Designing a minibinder against a Cellvibrionales globin

The target is a globin from Cellvibrionales: MSRPQTPYEILGEDGIRRLCETFYGIMDRAPEARELRAMHGRDLSDITDRLTDYLVGWMGGPPRYAEKHGGVCLTEPHAPYHIGPKVTAQWLWCMERALEEIDASEDVREMLRVPFQRIAQAVQNRDTDDSPRDNPNIIAAG

The starting binder is: MSERARRLREFVREELEELKKAGGFFAAEAEFFEKLLNREFNEEAVEELREDLKWLREQPPYFGVEDTEREVRKVIRRLERRLERQ

Predicted structure:
Amino acid sequence: MSRPQTPYEILGEDGIRRLCETFYGIMDRAPEARELRAMHGRDLSDITDRLTDYLVGWMGGPPRYAEKHGGVCLTEPHAPYHIGPKVTAQWLWCMERALEEIDASEDVREMLRVPFQRIAQAVQNRDTDDSPRDNPNIIAAG
Amino acid sequence: MSERARRLREFVREELEELKKAGGFFAAEAEFFEKLLNREFNEEAVEELREDLKWLREQPPYFGVEDTEREVRKVIRRLERRLERQ
């Protein structure tokens, strides 16, 4: 009774799945996340399941991701991609909007605010967004 | 880097492997801390590590198994004690 609840206990697996579905729905449609969306394939269903499984364990629930995939590593799957500050901020923006849209309580939103920032920073693998070879005149190309 | 700094970094790296065994939230935090260890490990990095450990100690538990929580808190206490004298 005296132990504070985990985010998993507050949201439940169904709440975490709804969070992830809402998160990717916002990413899919929001112009504010255009660059992040462009890094994903057309179908978001598999990555939604993967993020749900990961966040369940991360929030204090059973280790769904490790059970299905043999282990868990936050940073290694992102190594092939250019993850700079812009897409990192877009990821956090989408997550904050998703928490609002599912009406997550202020308590659980505050529990998750800094922890989400920290996993996004751990995944970020570039200090800048620009690469002369990758993004020459990106403004002109739209 | 000094021999003292090198020994401290190695001690922290070993303790981070213990956090990874806890999985979930604490494994992700271990990966965050590893990025700090891979930077220049100077007095600023040590102070940042100390503040991040204080933050981590103050977080509510993100796991549902009492034995795992106990082991994680032991790791955090060992790290804090070691950094106290740096």
């Amino acid at each position: 009774m005296s132990r504070p609840q985990t985010p998993y206990e507050i949201l439940g697996e169904d709440g975490i799945r709804r969070l992830c579905e809402t998160f990717y729905g916002i990413m899919d449609r929001a112009p504010e996340a255009r660059e992040l969306r462009a890094m994903h394939g057309r179908d978001l269903s598999d990555i939604t399941d993967r993020l749900t499984d990961y966040l369940v364990g991360w929030m204090g629930g059973p280790p769904r991701y490790a059970e299905k995939h043999g282990g868990v590593c936050l940073t290694e799957p992102h190594a092939p991609y250019h993850i700079g500050p812009k897409v990192t901020a877009q990821w956090l923006w989408c997550m904050e909007r998703a928490l609002e849209e599912i009406d997550a309580s202020e308590d659980v939103r505050e529990m998750l605010r800094v922890p989400f920032q920290r996993i996004a920073q751990a995944v970020q693998n570039r200090d800048t967004d620009d690469s002369p070879r990758d993004n020459p005149n990106i403004i002109a190309a739209g | 880097m000094s021999e003292r700094a090198r020994r401290l970094r190695e001690f922290v790296r070993e303790e981070l492997e213990e956090l990874k065994k806890a999985g979930g939230f604490f494994a992700a935090e271990a990966e965050f801390f590893e990025k700090l260890l891979n930077r220049e490990f100077n007095e600023e990095a040590v102070e940042e590590l100390r503040e991040d450990l204080k933050w981590l100690r103050e977080q509510p538990p993100y796991f549902g198994v009492e034995d795992t929580e106990r082991e994680v808190r032991k790791v955090i206490r060992r790290l804090e004690r070691r950094l106290e004298r740096q």

All structures and binding effects described here are model predictions, and none is an experimental finding.

What happens with E69->R, in the binder's fourth helix? Predicted affinity decreases sharply. E69 lies at the edge of contact with target R3, and with arginine the model cannot place the binder reliably. Putting a positive charge near another positive charge is a plausible cause. The starting design remains the parent, the best design so far, on which each candidate is built.

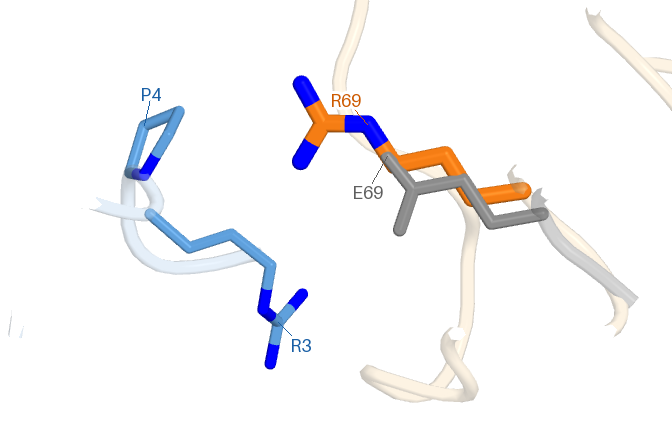
E69->R is overlaid on the parent's pose near target R3 and P4, with the old side chain gray, the new one orange and target residues blue. The close-ups each come from a single predicted structure, whose polar contacts are dashed; only those that persist from model to model count as bonds in the text.

How does K35->H, in helix 2, fare? It is expected to hurt badly. K35 hydrogen-bonds to the backbone of target Q121 and Q124 and rests against target A122, while the histidine candidate has no dependable binding mode. The shorter, mostly neutral histidine probably cannot replace lysine's long, charged hydrogen-bond donor.

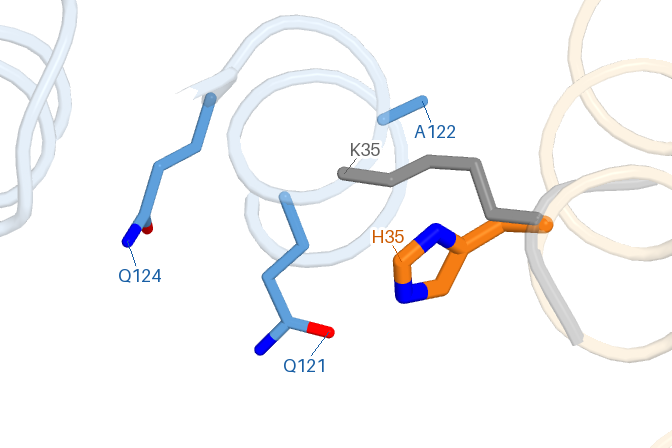
K35->H is overlaid on the parent's pose beside target Q121, A122 and Q124.

What is the effect of Y62->F in helix 3? The candidate underperforms in silico. Y62 brushes target T6, P7, M59, G60 and M111, and removing its hydroxyl leaves the binder's placement uncertain. The hydroxyl seems to matter, although these faint contacts do not show why.

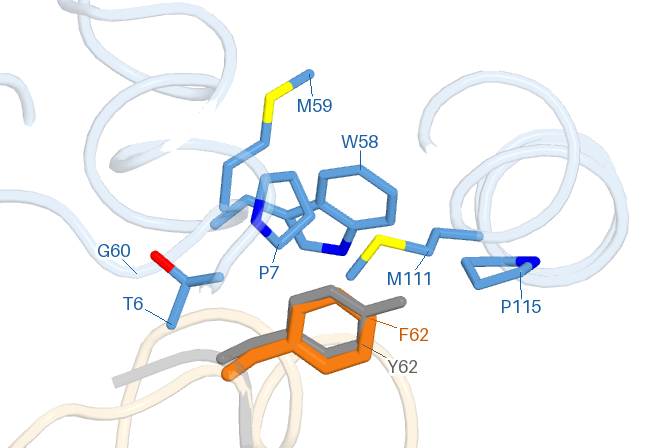
Y62->F is shown with target residues including T6, P7, M59, G60 and M111.

What does V65->S do in the loop between helices 3 and 4? It is predicted to improve binding. V65 has no consistent contact with the target, and S65 only grazes target R3, so direct contacts explain little. A small polar residue may suit this loop better than a branched hydrophobic one. This candidate becomes the parent.

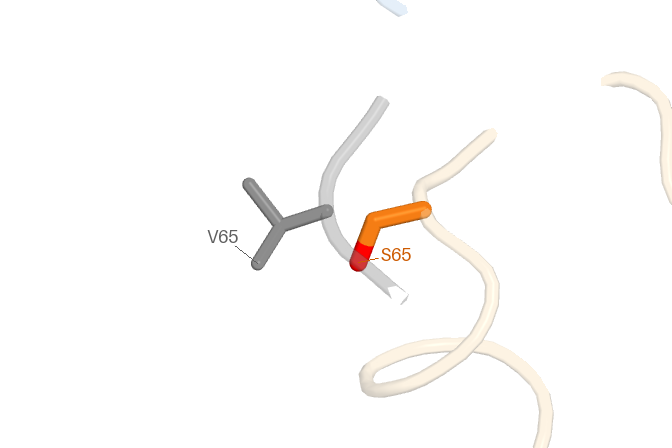
V65->S is shown with no target residue near enough to be drawn.

How does the model respond to F63->I in the same loop? It finds the candidate much less likely to bind. F63 makes only light contact with target T6 and G60, yet with isoleucine no clear pose emerges. Those contacts hardly account for so large a loss; perhaps the flat ring supports the loop's shape.

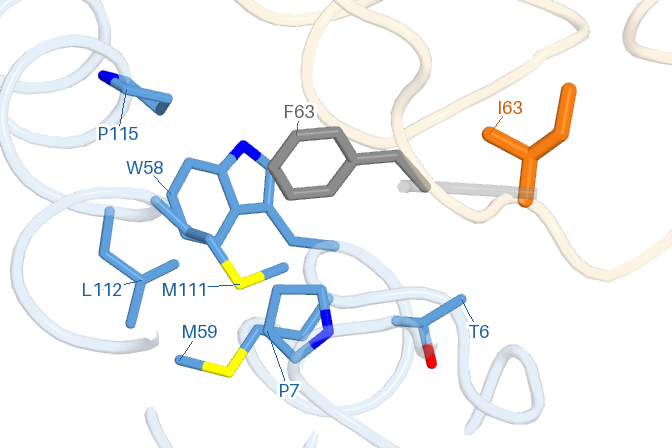
F63->I is overlaid on the parent's pose near target residues including T6, P7, M59 and P115.

What follows from E69->D, which keeps the charge? Predicted affinity decreases steeply. The marginal contact of E69 with target R3 disappears, and although binder Y62 now sits against target T6, that does not compensate. Together with the arginine result, this suggests that the position needs both a negative charge and glutamate's reach.

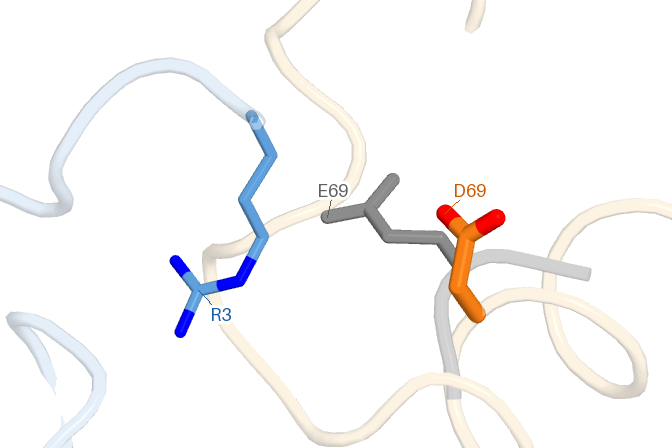
E69->D is shown with target R3.

Does F25->I, in helix 2, change the prediction? Yes, it is predicted to impair binding severely. F25 lies against target W58 and P115, whereas the isoleucine candidate cannot be positioned with confidence. An aromatic face fits well against tryptophan and proline rings, and a branched aliphatic side chain probably covers them poorly.

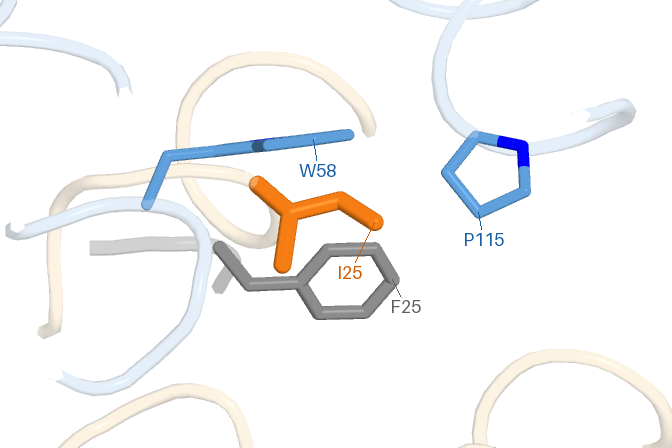
F25->I is shown with target W58 and P115.

What comes of combining F25->G/Y62->L? The pair underperforms by a wide margin in silico. In the parent, F25 meets target W58 and P115, and Y62 meets target P7 and M111. With both rings gone, the model settles on no reliable complex. Lost packing is the likely reason, but the cost cannot be divided between the two substitutions.

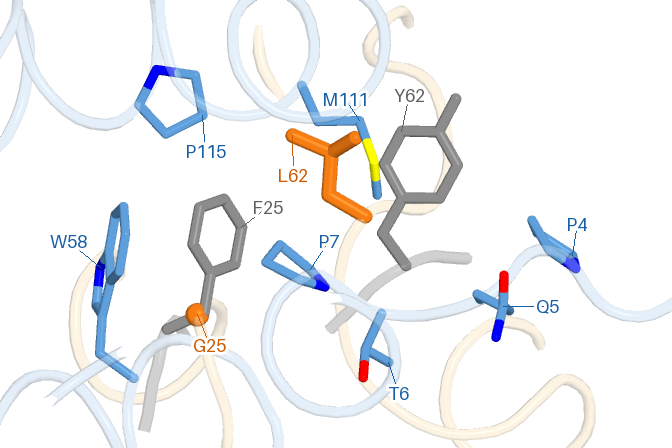
F25->G/Y62->L is shown with target residues including P7, W58, M111 and P115.

How does Y62->S compare with the parent? It is expected to hurt. The ring's packing against target P7 and M111 gives way to glancing contacts with target R3, T6 and P7. Binder K35 gains a hydrogen bond to the backbone of target A122, and binder E66 comes against target R3, without making up the difference. Since phenylalanine also falls short, the position appears to favor the ring and hydroxyl together.

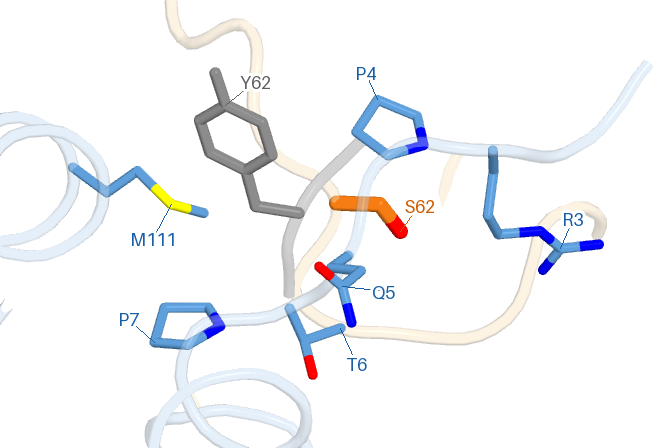
Y62->S is shown with target R3, P4, Q5, T6, P7 and M111.

What is predicted for W55->F in helix 3? The model gives a large decrease in affinity. W55 covers target V114, P115 and R118, and with phenylalanine the binding arrangement is left in doubt. In this parent, the broader tryptophan ring may be needed to hold the binder in place.

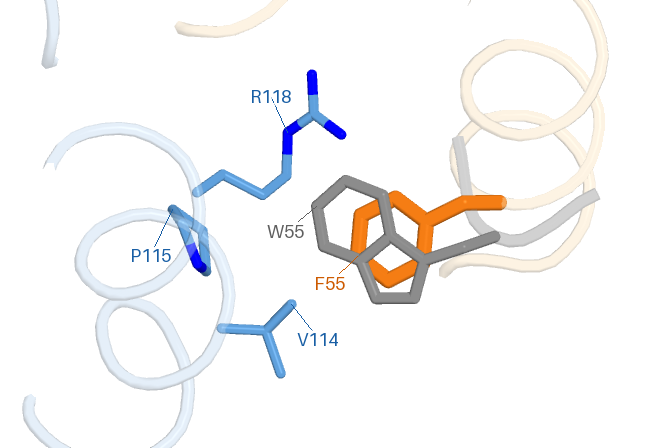
W55->F is shown with target V114, P115 and R118.

Where does P61->K, near the end of helix 3, leave the design? Predicted affinity increases. P61 only skims target P4, while K61 packs against it and hydrogen-bonds through its own backbone to target R3. Binder F63 also gains contact with target P115. Replacing the rigid proline may let this segment settle closer; nothing in the contacts points to a role for lysine's charge. K61 joins S65 in the parent.

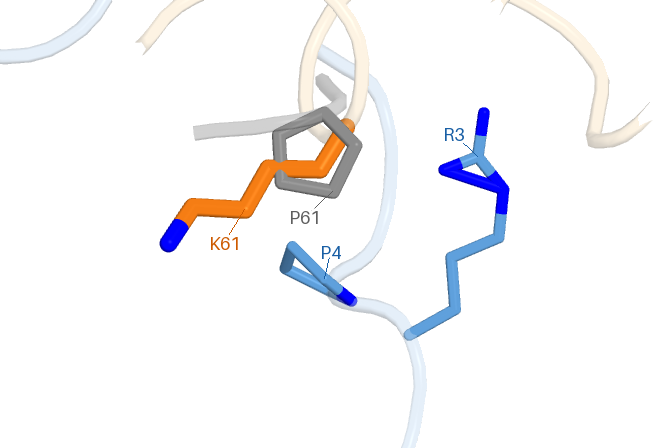
P61->K is shown with target R3 and P4.

What happens when helix 2 carries F25->T/K35->I? By the model, the candidate is far less likely to bind. Threonine removes the ring that meets target W58 and P115, and the isoleucine side chain cannot donate hydrogen bonds to the backbone of target Q121 and Q124. No trustworthy pose remains. Either change could be responsible, since both positions are sensitive to single substitutions.

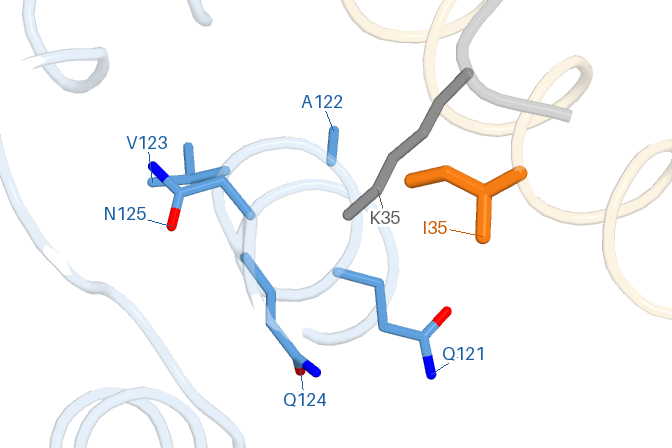
K35->I is shown with target Q121, A122, V123, Q124 and N125.

How does F25->Y/K61->P fare? It is expected to hurt greatly. Y25 keeps the packing against target W58 and P115 and adds a backbone-to-backbone hydrogen bond with W58. P61 retains the backbone hydrogen bond to target R3 but no longer packs against target P4, and binder W55 loses its contact with target P115. The extra hydrogen bond apparently does not repay the lost packing. Because the candidate also undoes a favorable substitution, tyrosine's own effect is unresolved.

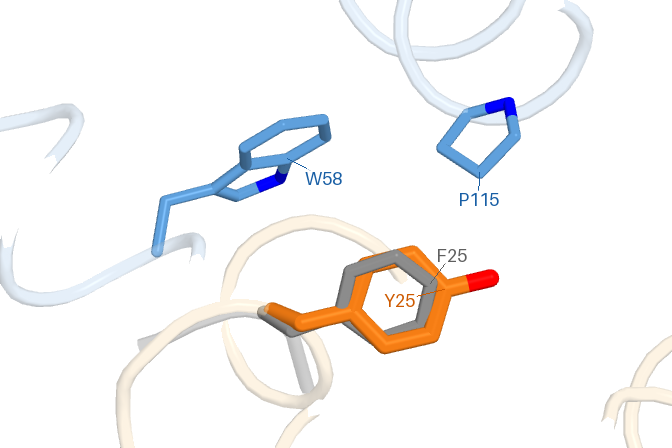
F25->Y is shown with target W58 and P115.

What do A27->Y/D52->N, in helices 2 and 3, do together? The candidate outperforms the parent in silico. A27 makes no lasting contact, whereas Y27 reaches V72 and C73 in a target loop. At position 52, a salt bridge with target R118 becomes a neutral hydrogen bond to the same residue. The added aromatic packing is an appealing explanation, but neither substitution is tested alone. Both pass into the parent.

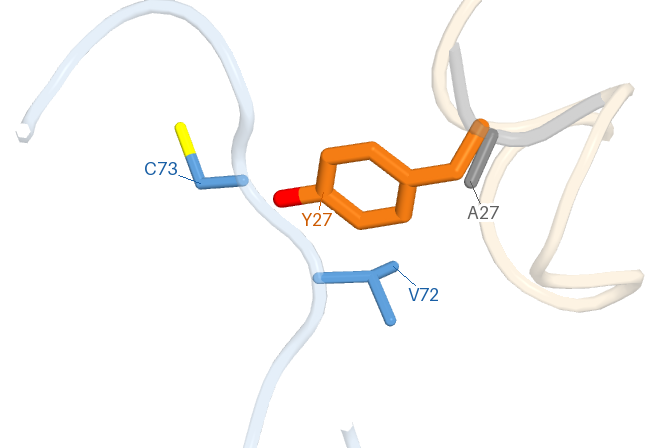
A27->Y is shown with target V72 and C73.

What is the result of F25->Y/A28->K, both in helix 2? The pair is predicted to impair binding strongly. A28 sits just within reach of target Y54, W58 and I119, next to the contact of F25 with target W58 and P115. The candidate has no well-defined pose. A long, charged lysine may fit badly in that hydrophobic space, though Y25, present in both poorly performing pairs that include it, may also contribute.

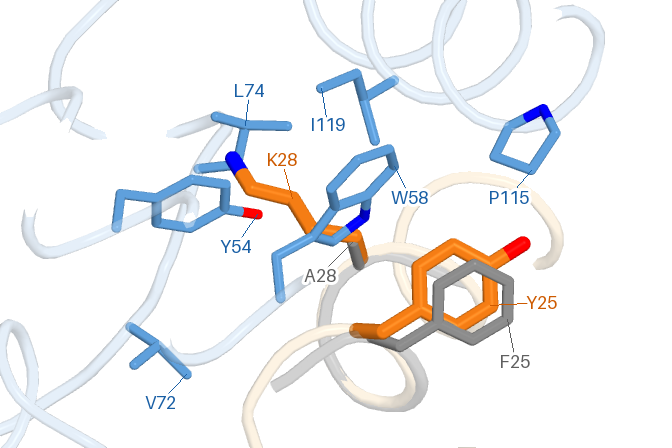
F25->Y/A28->K is overlaid on the parent's pose near target residues including Y54, W58, P115 and I119.

What does W55->F do in the current parent? Predicted affinity is essentially unchanged. F55 meets target V114, P115 and R118 just as tryptophan does, and binder N52 gains packing against R118. The same substitution is very costly before K61, Y27 and N52 are present, so the interface may now have enough support elsewhere to tolerate a smaller ring. The parent keeps W55.

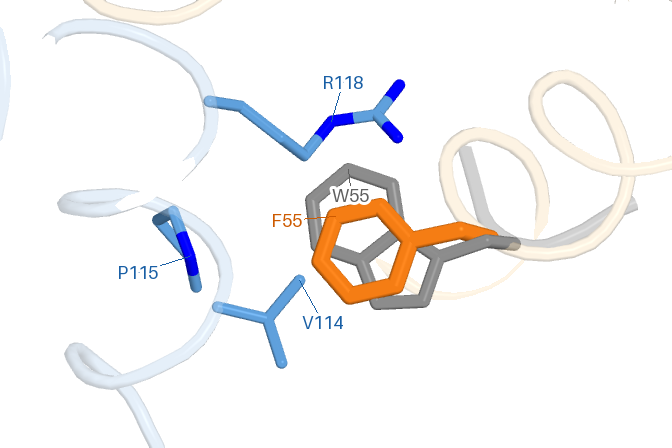
W55->F is shown beside target V114, P115 and R118.

How does F32->E, in helix 2, affect the design? Predicted affinity decreases markedly. F32 lies against target R118 and Q121, while E32 touches target A122 instead and forms no salt bridge with the arginine. Binder E31 loses its packing against target L74 and its hydrogen bonds to the backbone and side chain of target T75, although binder K35 gains a hydrogen bond to the backbone of target A122. The ring probably helps seat this part of the helix.

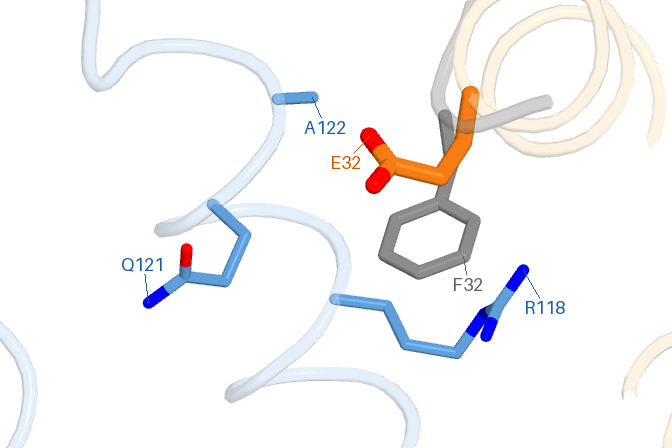
F32->E is shown with target R118, Q121 and A122.

What about E29->N, in the same helix? It underperforms heavily in silico. E29 both packs against target R118 and forms a salt bridge with it, whereas the shorter, neutral N29 scarcely reaches it. Charge and length change together, and the loss of either could matter.

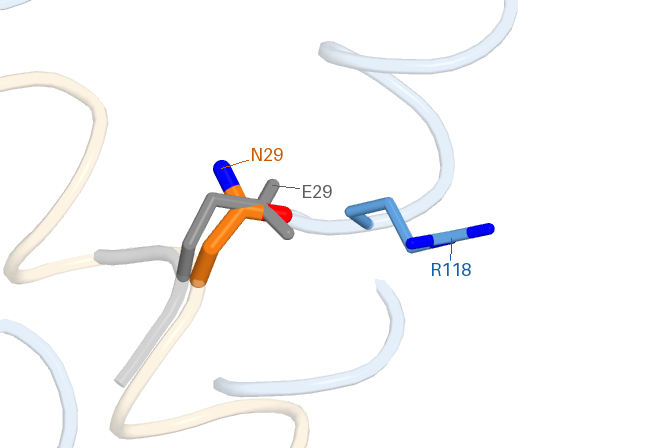
E29->N is shown with target R118.

The best design overall carries A27->Y/D52->N/P61->K/V65->S. It far outperforms the starting binder in silico, and its interface is predicted with confidence. Its sequence is: MSERARRLREFVREELEELKKAGGFFYAEAEFFEKLLNREFNEEAVEELRENLKWLREQPKYFGSEDTEREVRKVIRRLERRLERQ

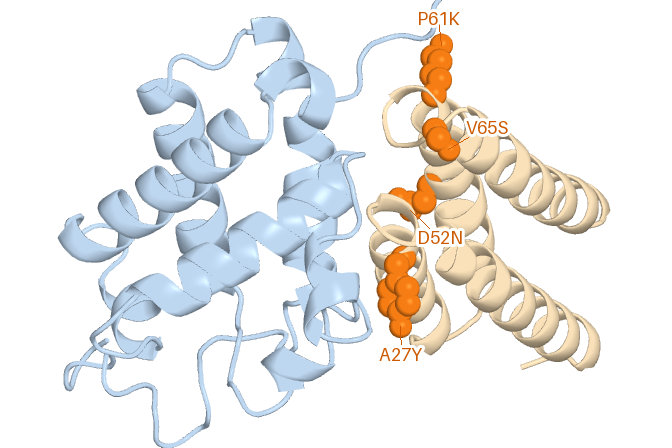
The final complex is shown with the target pale blue, the binder pale orange and the side chains that differ from the start as orange spheres.

The predictions favor a binder whose second helix combines aromatic packing with long polar side chains. They favor phenylalanine at 25 against target W58 and P115, and at 32 against target R118 and Q121. Glutamate at 29 pairs with target R118, and lysine at 35 reaches the backbone of target Q121 and Q124. Binder Y27 and E31 cover the target loop from V72 to T75, although Y27 is tested only alongside N52, and E31 is never varied.

Further along the binder, the model prefers an aromatic ring at 55 over target V114, P115 and R118, with tryptophan the safer choice, and accepts a neutral hydrogen bond from N52 to R118. Binder K61 and Y62 both meet target P4, with Y62 also reaching target M111, while binder F63 lies against target P7, M59 and P115. Serine is preferred to valine at 65. Target R3 is held by the backbones of binder K61 and G64, packing from E66 and a salt bridge from E69.

The predictions argue against removing the rings at binder positions 25, 32, 62 and 63, shortening or changing the charge of the glutamates at 29 and 69, and replacing lysine at 35. Proline at 61 is less favorable than lysine. Tyrosine at 25 and lysine at 28 also look risky, though that evidence comes only from paired substitutions.